Client: The target is YhcF, a GntR-family DNA-binding transcriptional regulator from Sporosarcina: MLEMDGEKPIYVQIAEWLEREIIDETLKTDAKVYSQYQLAELFNINPATAGKGLTILLDAELIYKKRGLGTFVSADARKKLLAKRKDRTLRRLVHELLDEAKLLGIEEEQLFQLIRAERKERL

The starting nanobody, numbered sequentially, is: QVQLQESGGGLVQAGGSLRLSCAASGNTDDILIMGWYRQAPGKEREFVAAIAKNGLTRYADSVKGRFTISRDNAKNTVYLQMNSLKPEDTAVYYCASDTGEYWGQGTQVTVSS

Backbone model:
């Protein structure tokens, strides 16, 4: 679901949504990707805005065009996205967690125990 | 080439429920969006609901909270659960794929007061 009044532009949210589709393999290598018009209908947005989201993935070479046939998932897209997510997003979340733990006086071992407990609950 | 077959329409009293089904057959690998549209007599066909391959849904404001679209990717089938039906929901309901590239023949839903 898009957050129309959120801090991120709509076209960024579209791009992140498409990236998640690739990461979770709903869209596999060489699978056809949504057109700007399909995204516009699905999200009830301007096709130009959806197109900007697609351009983000095109510029990052996560998707590629076949002339006259549409846009498709690149062979190394998922690998690139997982590496980027691990290196940037996970690191940022860990920093935020550590900052909050410091403010709350939570010791490192207590934090590890919390992480283990949360993981078991999700299993 | 994709064929879409609706079922589940009928007559129901206001406040009642119906469940529509739409089975897709043929070359379904490239279908990314399935949805429902409806057309009441003398009116333009209007969007009702859509569902993407990953389960993301969109609803028209007039049906939000009352209708639920769902999808069984293994069966290439989309469902529309319609609750709290009103006389103004009376229409022919059409299944569509990929924003109207393919259409079903439609199923009549009639809601009596």
């Amino acid at each position: 679901m898009l957050e129309m009044d959120g801090e991120k532009p709509i076209y960024v949210q579209i791009a992140e949504w498409l990236e998640r589709e690739i990461i979770d393999e709903t869209l596999k290598t060489d699978a056809k990707v949504y057109s700007q018009y399909q995204l516009a209908e699905l999200f009830n947005i301007n096709p130009a805005t959806a197109g900007k989201g697609l351009t983000i993935l095109l510029d990052a070479e996560l998707i590629y065009k076949k002339r006259g046939l549409g846009t498709f998932v690149s062979a190394d897209a998922r690998k690139k996205l997982l590496a980027k997510r691990k290196d940037r997003t996970l690191r940022r979340l860990v920093h935020e967690l550590l900052d909050e733990a410091k403010l709350l006086g939570i010791e490192e071992e207590q934090l590890f125990q919390l992480i283990r407990a949360e993981r078991k609950e999700r299993l | 080439q994709v064929q879409l077959q609706e079922s589940g329409g009928g007559l129901v009293q206001a406040g009642g429920s119906l469940r529509l089904s739409c089975a897709a057959s043929g070359n379904t690998d490239d279908i990314l969006i399935m949805g429902w549209y409806r057309q009441a007599p003398g009116k333009e066909r209007e969007f009702v609901a859509a569902i993407a391959k990953n389960g993301l849904t969109r609803y028209a404001d007039s049906v939000k909270g009352r209708f639920t679209i769902s999808r069984d990717n293994a069966k290439n089938t989309v469902y529309l659960q319609m609750n709290s039906l009103k006389p103004e929901d009376t229409a022919v309901y059409y299944c569509a794929s990929d924003t109207g590239e393919y259409w079903g023949q439609g199923t009549q839903v009639t809601v009596s007061s």

Consultant: All structures and outcomes here are computed predictions, not measurements.

Client: What happens to binding if we go with I33Y?

Consultant: Predicted binding is roughly unchanged. The binder's Ile33, in CDR1, rests against target Tyr34 and Gln38. Tyrosine keeps Gln38 but trades Tyr34 for packing and a hydrogen bond with target Glu41, apparently an even exchange. Ile33 stays.

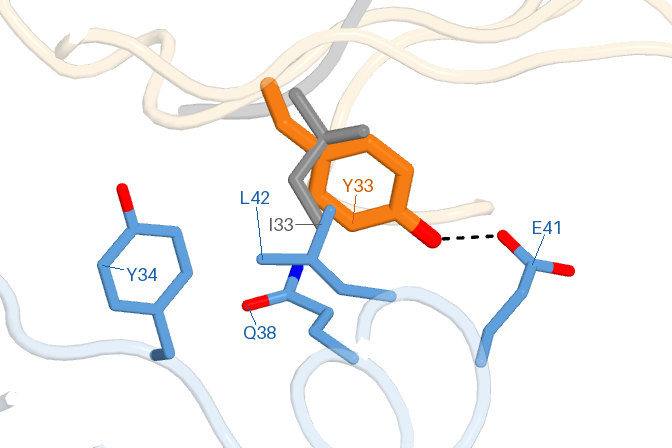
I33Y near target Tyr34, Gln38 and Glu41, with the old side chain gray, the new one orange and target residues blue. Each close-up shows one of several predicted models, with close polar atoms joined by dashes; the text counts only contacts that most of the models share.

Client: Does the binder bind better with L56I?

Consultant: No, the prediction is worse. The binder's Leu56, in CDR2, sits against a hydrophobic patch of target Trp17, Leu42 and Phe43. With isoleucine, no reliable pose emerges. It is similarly greasy but branches nearer the backbone, so shape probably matters here. Leu56 stays.

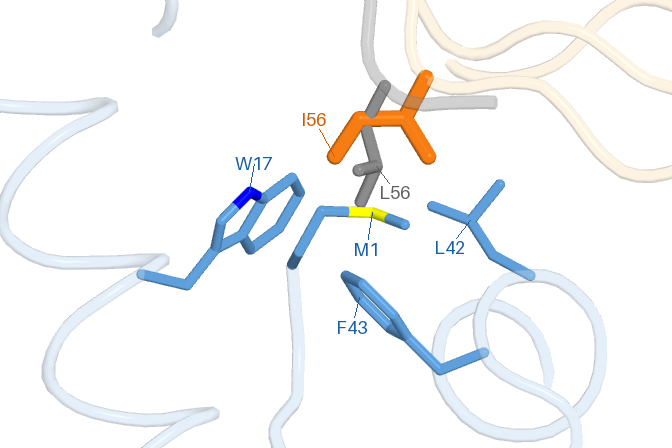
L56I beside target Trp17, Leu42 and Phe43.

Client: Is N54G harmful or helpful?

Consultant: Very helpful, the predictions suggest. The binder's Asn54, in CDR2, touches target Trp17 and hydrogen-bonds to Glu21. Glycine bonds to Glu21 through its backbone, and binder Ala52 gains contact with target Tyr34. Losing the side chain may let the loop settle more comfortably. This becomes the running best.

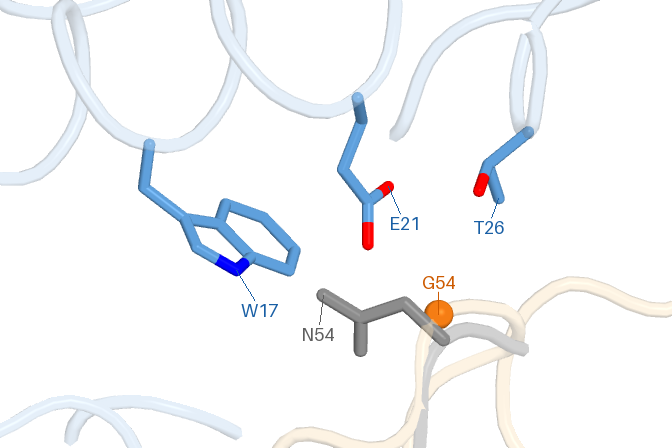
N54G near target Trp17 and Glu21.

Client: What happens with I33M+A52L+G54N+T99G?

Consultant: Predicted binding gets much weaker, with no dependable pose. The mutations disturb the binder's contacts with target Tyr34 and Gln38 at position 33, Trp17, Tyr34 and Leu42 at 52, Glu21 at 54, and Gln38 and Glu41 at 99. This trial cannot apportion blame, and none is kept.

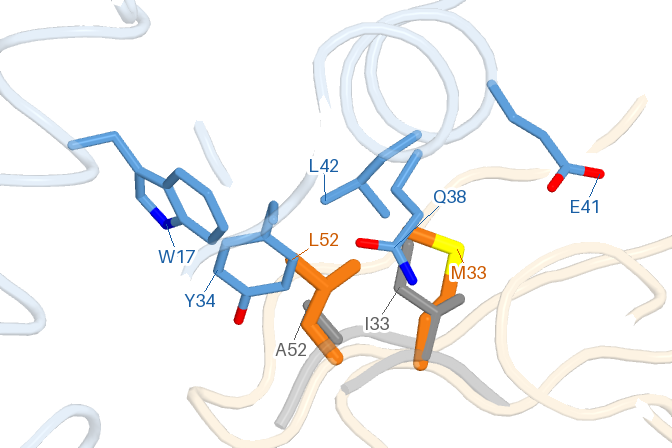
A52L and I33M overlaid on the earlier pose, near target Trp17, Tyr34 and Leu42.

Client: Does R58H improve binding?

Consultant: No, it is predicted to be far worse. The binder's Arg58, in CDR2, hydrogen-bonds to the backbone of target Glu41 and lies against Leu42 and Asn44. Histidine keeps the packing but loses the bond, probably for lack of reach. Being mostly uncharged, it also complements glutamate less well. Arg58 stays.

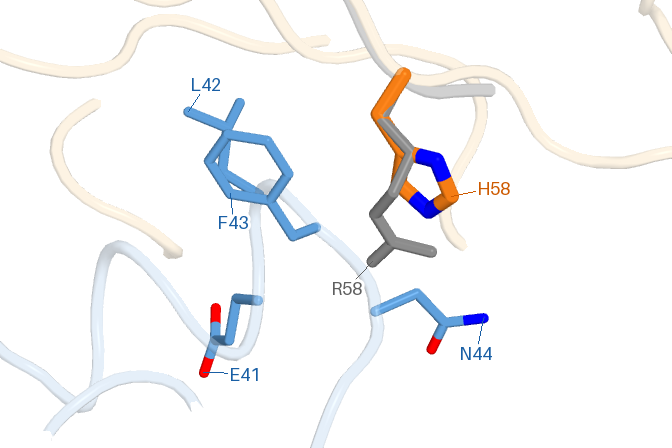
R58H beside target Glu41, Leu42 and Asn44.

Client: Would D98I hurt or help?

Consultant: It helps, as modelled. The binder's Asp98, in CDR3, hydrogen-bonds to target Gln38, whereas isoleucine packs against Gln38, Glu41 and Leu42. Binder Tyr37 loses its hydrogen bond to Glu41, and Ala52 and Thr99 shed some packing. The gain could reflect the new packing or removal of a negative charge near Glu41. D98I joins the running best.

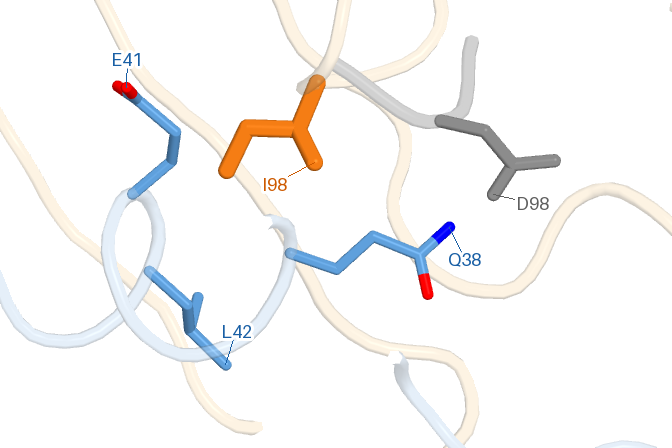
D98I with target Gln38, Glu41 and Leu42.

Client: What does T28I do to binding?

Consultant: Very little, in the prediction. Neither threonine nor isoleucine at this CDR1 position makes lasting contact with the target, which probably explains the indifference. Thr28 stays.

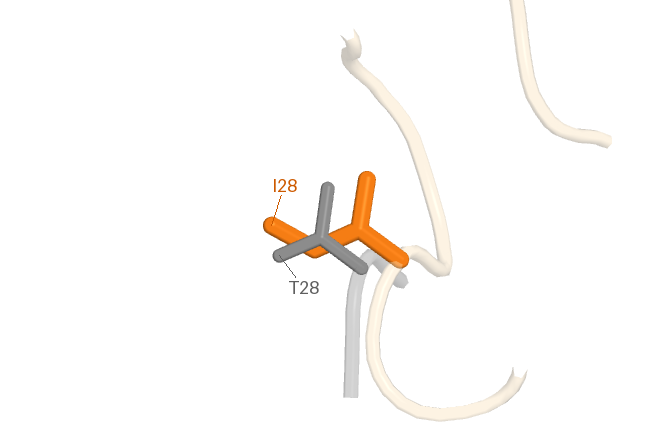
T28I, with no target residue close enough to draw.

Client: Is binding better with R58E?

Consultant: No, it is expected to be far worse, and the model cannot place the binder reliably. Glutamate cannot donate arginine's hydrogen bond to the backbone of target Glu41, and it would likely repel that residue's acidic side chain. Arg58 stays.

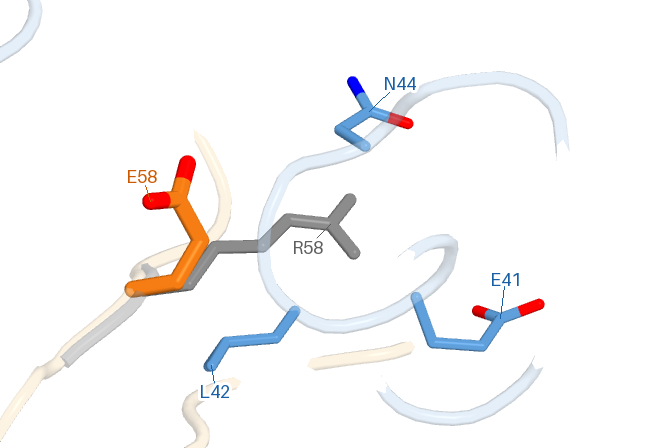
R58E overlaid on the earlier pose, near target Glu41, Leu42 and Asn44.

Client: Is A52L+L56I+I98N+T99L harmful or helpful?

Consultant: Very harmful, by the predictions. The binder's Leu52 and Leu99 both reach target Leu42, but Ile56 abandons Leu2, Leu42 and Phe43, touching only Met1 and Trp17. Binder Asn98 merely grazes target Gln38, and Gly54 loses its bond to Glu21. The retreat from the hydrophobic patch echoes L56I alone, though any of these mutations could contribute. None is kept.

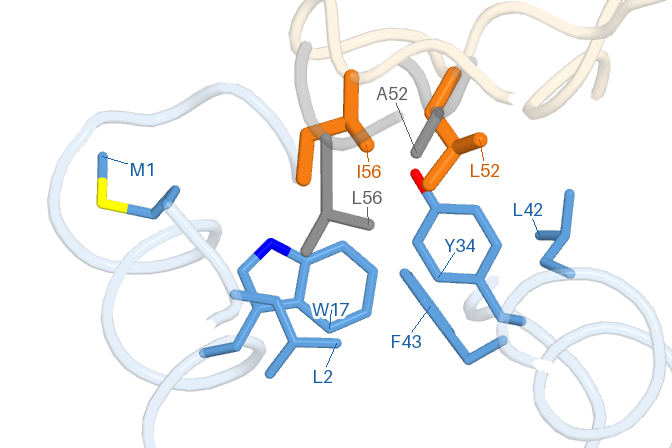
L56I and A52L among target Trp17, Tyr34, Leu42 and Phe43.

Client: What happens if we go with G54N?

Consultant: Modelled binding weakens greatly. Asparagine regains target Trp17 and hydrogen-bonds to Glu21, and binder Arg58 forms a salt bridge with Glu41, but binder Ile98 slips off Gln38 and Leu42. Glycine is favored in both directions of this swap, perhaps for its small size or backbone freedom, so it stays.

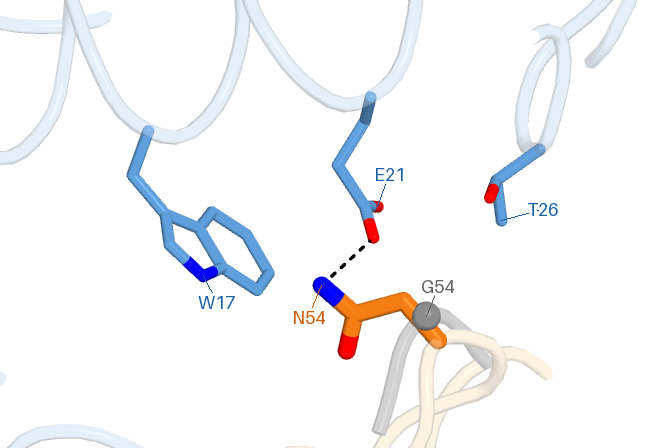
G54N beside target Trp17 and Glu21.

Client: Does the binder bind better with I98N?

Consultant: No, the prediction is about the same. Asparagine gives up isoleucine's packing and only brushes target Gln38, and binder Gly54 loses its bond to Glu21. Framework residues may compensate: binder Tyr37 and Phe47 now touch target Glu41, with Tyr37 hydrogen-bonding. This suggests D98I helps more by removing charge than by adding grease. Ile98 stays.

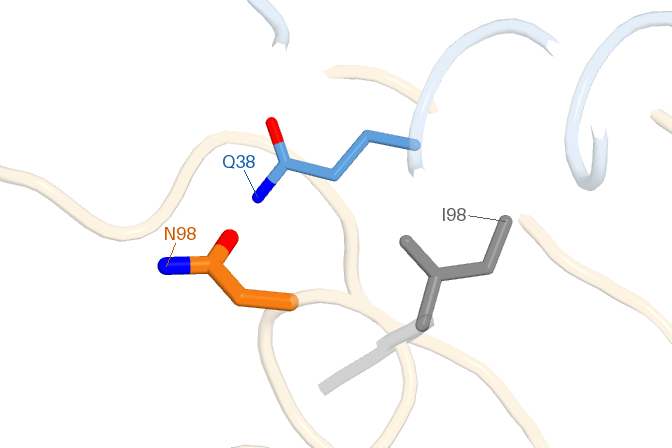
I98N near target Gln38, with the old binder overlaid on the new pose.

Client: Does L32Y hurt or help?

Consultant: It hurts badly, as computed. The binder's Leu32, in CDR1, lies against target Val33 and Tyr34. Tyrosine keeps Tyr34 and touches target Lys32, hydrogen-bonding to its backbone, but loses Val33, while binder Ala52 loses Tyr34. The larger ring may disturb the fit more than the bond repays. Leu32 stays.

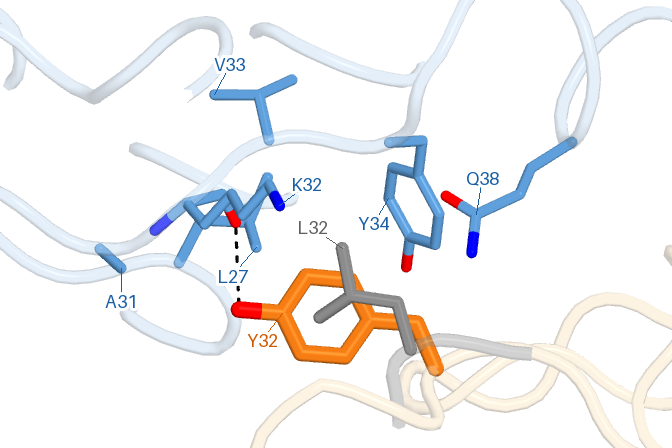
L32Y beside target Lys32, Val33 and Tyr34.

Client: What happens with A52L alone?

Consultant: Predicted binding gets much weaker, and no trustworthy pose appears. The binder's Ala52, in CDR2, nestles against target Trp17 and Tyr34, where leucine is probably too bulky to fit well. That could also help explain the earlier combinations containing it. Ala52 stays.

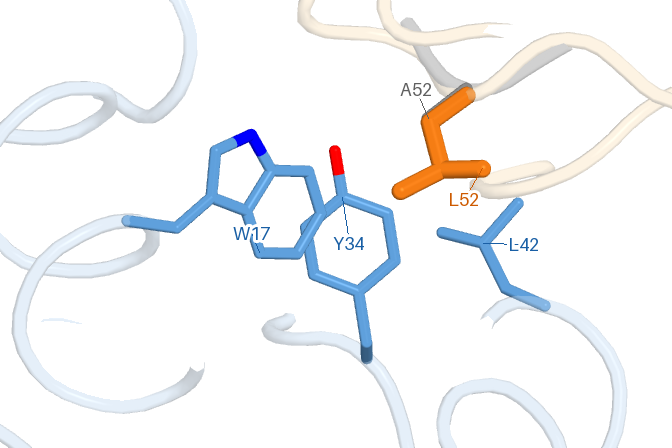
A52L overlaid on the earlier pose, near target Trp17, Tyr34 and Leu42.

Client: Is binding better with I33L+A52L+I98D+T99G?

Consultant: No, the prediction is far worse, again without a reliable pose. The binder's positions 33, 98 and 99 all border target Gln38, and Asp98 returns a negative charge near Glu41. But A52L is very damaging alone, so we learn little about I33L or T99G. None is kept.

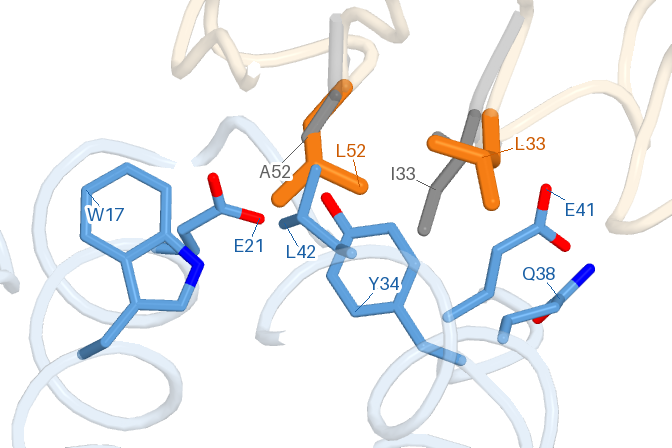
A52L and I33L near target Trp17, Tyr34, Gln38 and Leu42.

Client: Is T28I+I31L+I33L+T99G harmful or helpful?

Consultant: Helpful, the predictions indicate. The binder's positions 28 and 31 have no lasting target contact before or after. Leu33 keeps target Gln38 and Leu42 but leaves Tyr34, and Gly99 gives up threonine's packing on target Tyr37 and Gln38, just skimming the latter. Binder Ile98 exchanges packing on Gln38 and Leu42 for a backbone hydrogen bond to Gln38, and Arg58 gains a salt bridge with Glu41. CDR3 may be sitting better, but no single mutation can be credited. All four enter the running best.

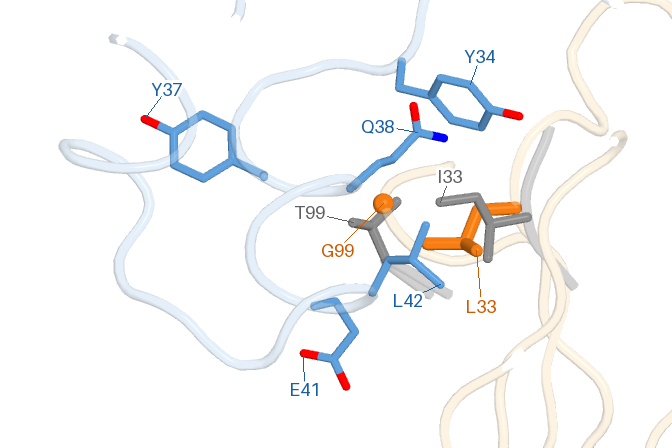
I33L and T99G near target Tyr34, Tyr37, Gln38 and Leu42.

Client: What happens if we go with G100N?

Consultant: Nothing much, in the prediction. The binder's Gly100, in CDR3, has no persistent target contact, and asparagine only grazes target Gln38, probably too lightly to matter. Binder Leu56 loses target Leu2 at no evident cost. Gly100 stays.

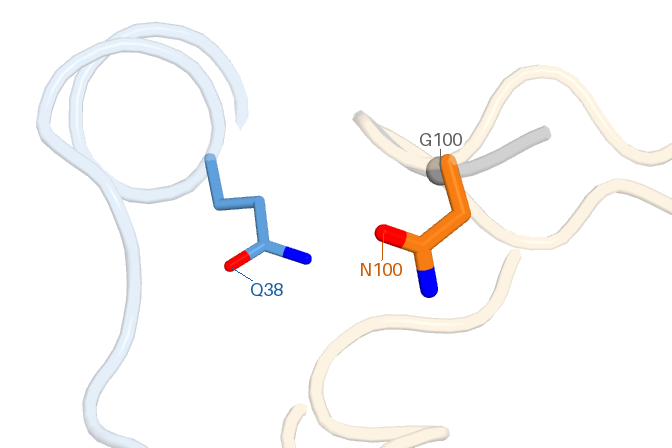
G100N near target Gln38.

Client: Which design is best overall?

Consultant: The one carrying T28I+I31L+I33L+N54G+D98I+T99G. It is predicted to bind far better than the start, with a confidently modelled interface. Its sequence is: QVQLQESGGGLVQAGGSLRLSCAASGNIDDLLLMGWYRQAPGKEREFVAAIAKGGLTRYADSVKGRFTISRDNAKNTVYLQMNSLKPEDTAVYYCASIGGEYWGQGTQVTVSS

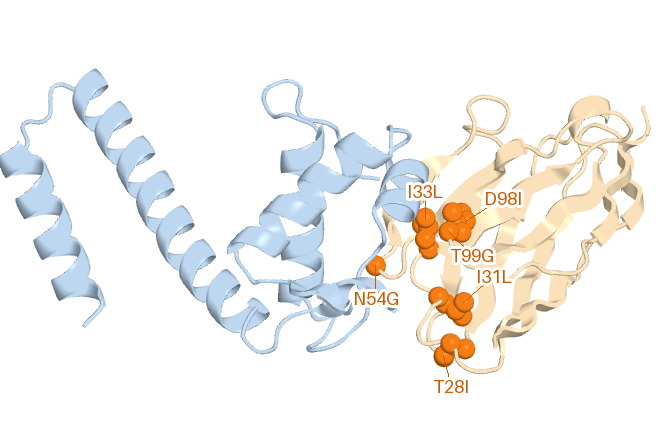
The final complex, with the target pale blue, the binder pale orange and side chains that differ from the start as orange spheres.

Client: What does this target want from a binder?

Consultant: The predictions favor leucine at binder position 56, covering target Trp17, Leu42 and Phe43, with a small alanine at 52 against Trp17 and Tyr34 and glycine at 54 near Glu21. They favor a long, positive arginine at 58 for target Glu41, which the binder's framework Tyr37 also engages. Leucine suits binder position 32, against target Val33 and Tyr34, and an uncharged residue suits 98, near Gln38 and Glu41. Binder position 33 appears more tolerant, and the mutations at 28 and 100 matter little alone.

The predictions argue against bulk at binder positions 32 and 52, isoleucine at 56, asparagine at 54, histidine at 58, and negative charge at 58 or 98. An added hydrogen bond does not assure a predicted gain; close fit and suitable charge seem to matter more.